# Antibody mutations against a CHRD domain-containing protein

The target is a CHRD domain-containing protein from a Balneolaceae bacterium.

Target sequence: MKKITIAFTLSFIISMAGFGQATYNVALTGIEHVPPVGTPAFGNLEVWFDSDTLYVRGTFTDLVGQYWAGHIHFGEPGKTGNRLFRLKADLNENQREGSFHESENKFALRPAQRQALRNGNLYIVISSHRHQMGEIRGQIPRM

Starting antibody Fv, numbered sequentially along each chain: VH: EVQLVESGGGLVQPGGSLRLSCAASGFTFTSYSMHWVRQAPGKGLEWVGLIISDDGYTIYDPKFQDRATISADNSKNTAYLQMNSLRAEDTAVYYCARLKGKRFDYWGQGTLVTVSS VL: DIQMTQSPSSLSASVGDRVTITCRASRDIDDFLNWYQQKPGKAPKVLIYYADDLAEGVPSRFSGSGSGTDYTLTISSLQPEDFATYYCLQYDFYPLTFGQGTKVEIK

Modelled complex:
Amino acid sequence: MKKITIAFTLSFIISMAGFGQATYNVALTGIEHVPPVGTPAFGNLEVWFDSDTLYVRGTFTDLVGQYWAGHIHFGEPGKTGNRLFRLKADLNENQREGSFHESENKFALRPAQRQALRNGNLYIVISSHRHQMGEIRGQIPRM
Amino acid sequence: EVQLVESGGGLVQPGGSLRLSCAASGFTFTSYSMHWVRQAPGKGLEWVGLIISDDGYTIYDPKFQDRATISADNSKNTAYLQMNSLRAEDTAVYYCARLKGKRFDYWGQGTLVTVSS
Amino acid sequence: DIQMTQSPSSLSASVGDRVTITCRASRDIDDFLNWYQQKPGKAPKVLIYYADDLAEGVPSRFSGSGSGTDYTLTISSLQPEDFATYYCLQYDFYPLTFGQGTKVEIK
């Protein structure tokens, strides 16, 4: 009898463009939400930390409801927690897809929030009017 | 230019029914949620509910859910509010409004419903 | 449901006065708050969204502030066209709920 321990390795692409800082990919999906949401929606975000500030950019598509809000939450993988920061999105006309720009999505972290980032205990949620508690979610990797 | 025009108000007896219309123009109707807000004479604003016109999804204030039905006809760019079992306290001006960018950026002129015997 | 308590219900002020209107939510609404102005016989008009963002075409004498449960609309120097009724609206969760309104009258 053998046991297989599956270690989840977060795939990330290091971007050298413009910043000289490593960026981390965060995929937002319905299956990562707690509880899971059946949706074709998908977010493709990049996140990085520079000095005391966390930055978010990227896109999301195919929300089944119109965009309601985006937030960074405190919480371990598979858990839920309080809202920490509100994201600001530029939406397309039908409001079921949009983008985050880092100029509008930068968050100075207090020491406890910085420690949560180091521990991988921050996550991103996009909610819609059909899923006000969240439609898609992705865990921000340790950094 | 964005325009919202309500119609269908009037005098109705208690227990009666009425269907209000909100004709929209100047924007892609299926891209937005359309909301109904009412205001009794001399009183404040009260949200009734919404429709997302592209998929027909509706949300109501629970106070109205048993008596109100919101619908849309996308071929006419028109949202509807059906109110049944009307009471005197349903006397109000009924507005439709478009939600864009987390705010009601355009409103119609309102249509008056009077419930009186 | 999230209750919105607005105060005062009315006030009298002169042109040039600084006016403040407050709105309290029954729970934290994370700045999901708008301010609307309504003149008699007219539909409401948005002034402020996201608690402190000025809507297009709104004069800079209007400002919003606050967080959590407590929010304030300020008119820094009241003008003749500002005599109206003002409403806050929370949009954190459905049902959307308005404050009961504040009537600003000329004195």

All structures and binding effects here are computed rather than measured, and may be mistaken.

## 1. Light Y50K and F93Y

Light Y50 rests against target R86, and light F93 against target Q132 and M133. With both mutated, the antibody is predicted to bind less strongly than the starting design, which remains the working design. No reliable binding geometry emerges. Repulsion between the lysine and R86 is plausible, but the two mutations cannot be separated.

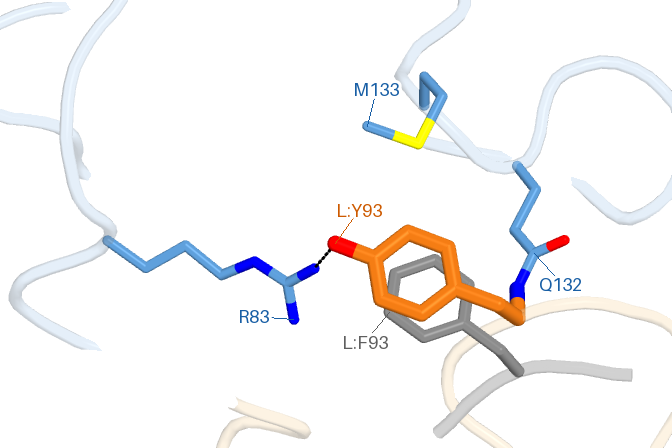
Light F93Y near target R83, Q132 and M133, with the old side chain gray, the new one orange and target residues blue. In every panel, a dashed line is a polar contact in that particular model; some don't hold up in repeat predictions, and the text doesn't count them.

## 2. Light D31E

Light D31 forms a salt bridge with target R86. The mutant's modelled interface is about as good as the working design's, and D31 stays. Glutamate keeps the bridge, suggesting room for a longer acid. Elsewhere, light R27 comes near the similarly charged target R83.

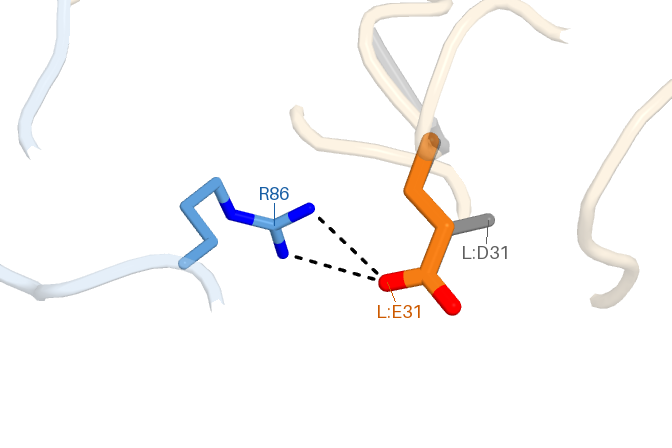
Light D31E beside target R86.

## 3. Heavy T30V

Heavy T30, in CDR-H1, has no consistent contact with the target. Given T30V, predicted binding stays roughly level, and the mutation is not kept. Valine only grazes target Q66, probably too lightly to matter. Light R27 again approaches target R83.

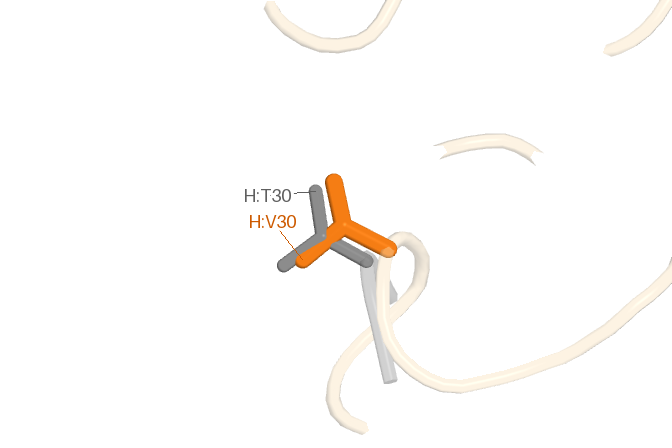
Heavy T30V, with no target residue close enough to draw.

## 4. Heavy S31I and S33V, light F93N

Heavy S31 makes a backbone hydrogen bond with target Q66 and touches N94. Heavy S33 brushes Q66, while light F93 lies against target Q132 and M133. Adding these mutations should weaken binding, so the working design stands. The mutant has no dependable modelled pose. Branched, nonpolar side chains may suit the polar surroundings of Q66 poorly, or the loss of the aromatic ring may be responsible.

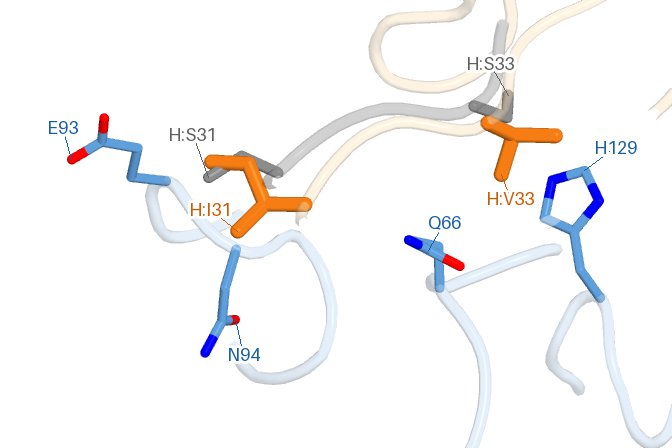
Heavy S31I and S33V with target Q66, E93, N94 and H129.

## 5. Heavy D54E, light Y50D and F93W

Heavy D54 pairs with target R96, light Y50 contacts target R86, and light F93 meets target Q132 and M133. Little effect on affinity is expected, and none of the mutations is retained.

E54 and W93 preserve their predecessors' contacts. D50 forms a salt bridge with R86, but light D31 loses its own, and heavy K102 now lies near that arginine's positive charge. Trading one bridge for another may explain the lack of gain.

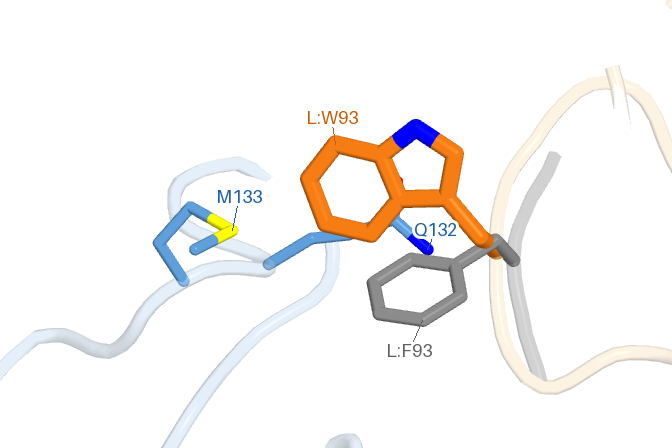
Light F93W beside target Q132 and M133.

## 6. Light D31I

Isoleucine replaces the aspartate that pairs with target R86. This mutant is predicted to bind less strongly than the working design and is set aside. It yields no trustworthy pose. Since glutamate is tolerated and isoleucine is not, the position probably favors negative charge near R86.

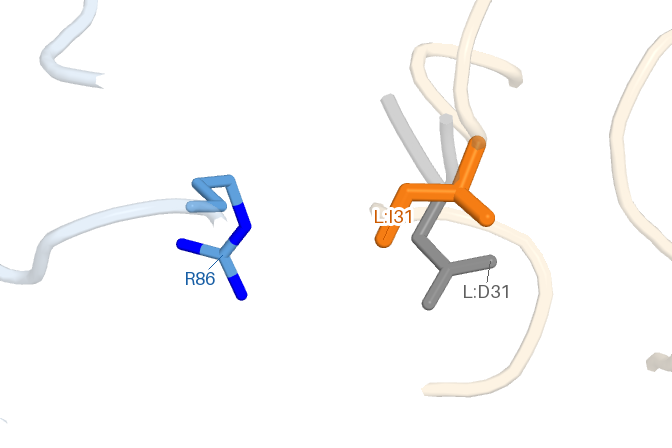
Light D31I beside target R86.

## 7. Light F32Y

Light F32, in CDR-L1, lies against target A69, H71 and R86. With F32Y, the modelled interface is better, and this mutant becomes the working design.

Tyrosine still rests on H71 and R86, gives up the A69 contact, and hydrogen-bonds to H71. The added hydroxyl likely supplies the gain, providing a polar partner for the histidine without sacrificing the ring. The improvement comes despite light R27 approaching target R83.

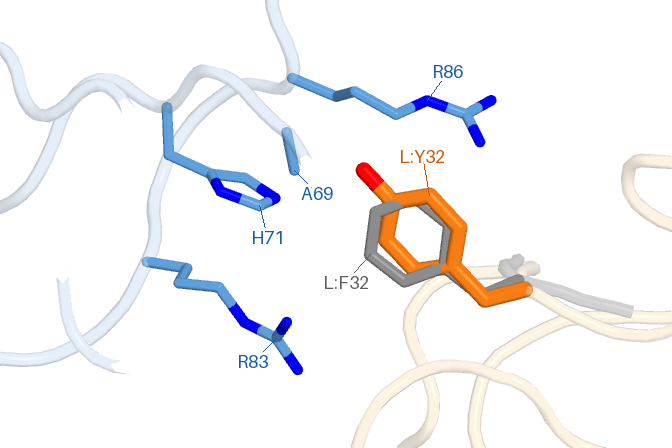
Light F32Y among target A69, H71, R83 and R86.

## 8. Heavy Y32R and I52R, light Y32F

Heavy Y32 skims target Q66, E93 and Q95, and heavy I52 contacts target Q66 and H129. Light Y32 holds the new hydrogen bond to target H71. With these mutations, predicted binding drops sharply, and the working design is unchanged.

No convincing pose is found. Reverting light Y32 removes a useful hydroxyl, while two bulky cations may fit badly against a surface bearing target R96 and R130. Their separate shares are unknown.

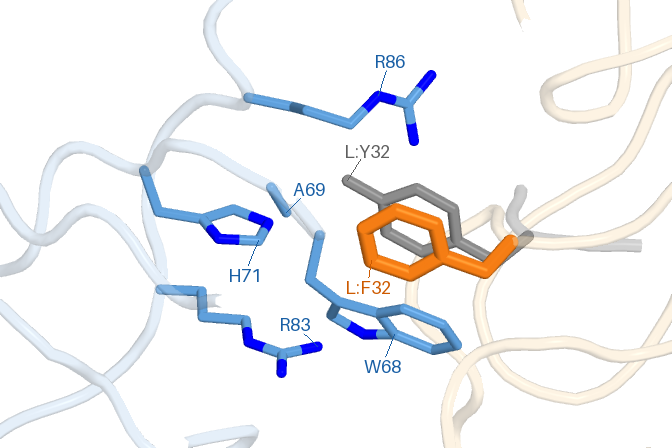
Light Y32F with target W68, A69, H71, R83 and R86.

## 9. Heavy S31I and S33V, light D92N

Heavy S31 now makes backbone hydrogen bonds with target Q66 and Q95 and touches E93. Heavy S33 lightly meets target Q66 and H129. Light D92 has a backbone hydrogen bond with target W68 and a salt bridge with R83. Adding the three mutations should make binding much weaker, and they are discarded.

The modelled pose is again uncertain. Asparagine cannot keep the salt bridge, but the heavy pair, shared with mutant 4, is also suspect.

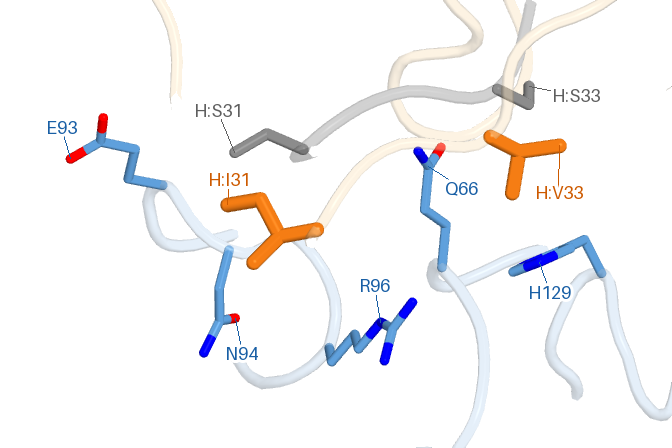
Heavy S31I and S33V with target Q66, E93, N94, R96 and H129.

## 10. Heavy S31N and Y57F, light D30M

Heavy S31 engages target Q66, Q95 and E93, and heavy Y57 leans on target R130. Light D30 hydrogen-bonds to target H71 and touches R83. The predicted effect on affinity is strongly beneficial, and all three mutations enter the working design.

N31 retains the serine's contacts and adds target N94. F57 reaches target H129 as well as R130. M30 loses the H71 bond but nestles against target R83 and F85, with a backbone hydrogen bond to R86. Broader packing may explain the gain, though no single mutation can take the credit.

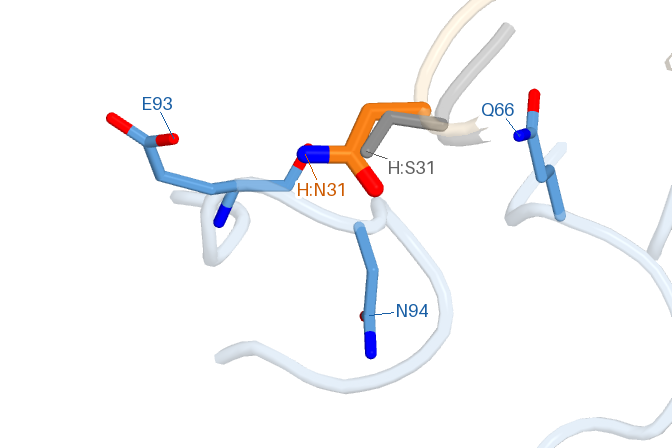
Heavy S31N beside target Q66, E93 and N94.

## 11. Light Y91T

Light Y91, in CDR-L3, makes only glancing contact with target W68. The threonine mutant is predicted to bind more strongly and becomes the working design. T91 touches W68 just as lightly, so the contacts do not explain the improvement.

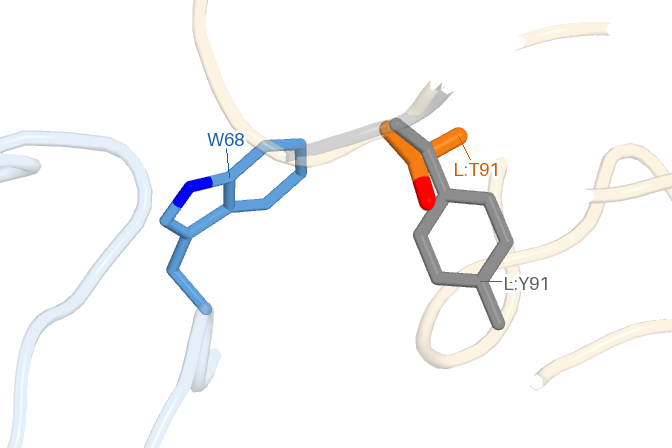
Light Y91T near target W68.

## 12. Heavy I52Q and G101K

Heavy I52 rests on target H129, and heavy G101 makes a backbone hydrogen bond with target Q95. The double mutant's modelled interface is better than the working design's, and both mutations are carried forward.

Q52 lies against target Q66 and H129, hydrogen-bonding to the backbone of the first and to the second. K101 has no persistent target contact, while light F93 gains one with target Q132. Glutamine's neutral amide, able to donate and accept hydrogen bonds, is the more evident explanation, but it is not tested alone.

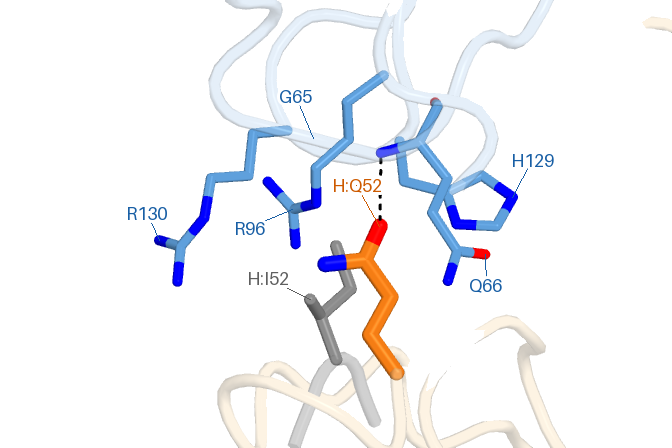
Heavy I52Q among target G65, Q66, R96, H129 and R130.

## 13. Light M30E

Light M30 lies against target R83 and F85. Given M30E, predicted binding falls, so methionine stays. Glutamate touches R83 without forming a salt bridge and loses F85. Together with the earlier replacement of aspartate, this suggests that nonpolar packing serves this position better than negative charge, despite the nearby arginines.

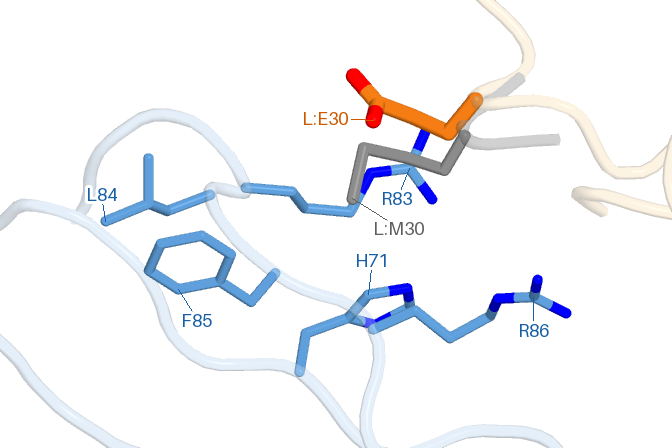
Light M30E with target H71, R83, L84, F85 and R86.

## 14. Heavy D55G and light Y32F

Heavy D55 forms salt bridges with target R96 and R130. Light Y32 contacts target H71 and R86, hydrogen-bonding to the histidine. Adding both mutations should weaken binding greatly, and neither is adopted.

Glycine scarcely reaches the arginines. F32 keeps the ring contacts and regains target A69, but lacks the hydrogen bond. Heavy Q52 also loses target H129, and light M30 loses target F85. Removing polar anchors from both chains probably loosens neighboring contacts as well.

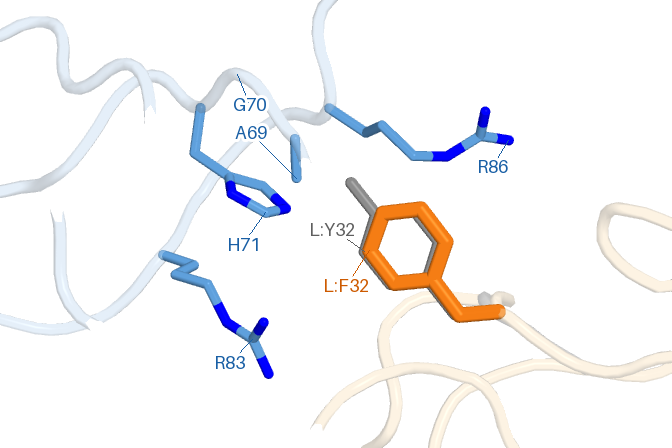
Light Y32F among target A69, G70, H71, R83 and R86.

## What the predictions favor

The best design is mutant 12, which carries heavy S31N, I52Q, Y57F and G101K with light D30M, F32Y and Y91T. It has a confidently modelled interface and is predicted to bind far better than the starting antibody.

Final sequence: VH: EVQLVESGGGLVQPGGSLRLSCAASGFTFTNYSMHWVRQAPGKGLEWVGLIQSDDGFTIYDPKFQDRATISADNSKNTAYLQMNSLRAEDTAVYYCARLKKKRFDYWGQGTLVTVSS VL: DIQMTQSPSSLSASVGDRVTITCRASRDIMDYLNWYQQKPGKAPKVLIYYADDLAEGVPSRFSGSGSGTDYTLTISSLQPEDFATYYCLQTDFYPLTFGQGTKVEIK

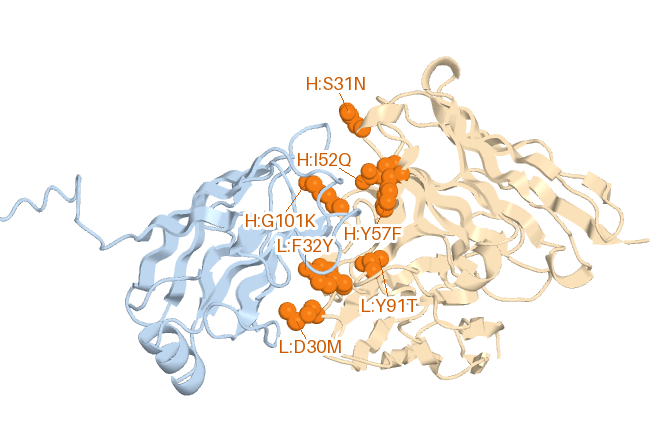
The final complex, with the target pale blue, the antibody pale orange and side chains that differ from the start shown as orange spheres.

The predictions favor acids facing the target's arginines: heavy D54 and D55 at R96, D55 also at R130, and light D92 at R83. Light 31 also prefers an acid, although its bridge to target R86 is not among the final contacts. Light 30 instead favors methionine, which reaches target F85.

Aromatic rings supply much of the packing: heavy F57 on target H129 and R130, light Y50 on target R86, and light F93 on target Q132 and M133. Light Y94 and L96, with heavy K102, cover target W68. The best-isolated gains are tyrosine at light 32, bonded to target H71, and the unexplained threonine at light 91. Around target Q66, the favored design uses neutral polar residues at heavy 31, 33 and 52.

The predictions argue against isoleucine at light 31, glutamate at light 30 and loss of the light Y32 hydroxyl. On the weaker evidence of combined mutations, they also discourage new positive charges near the target's arginines, branched nonpolar residues at heavy 31 and 33, and removal of the acids at heavy 55 and light 92.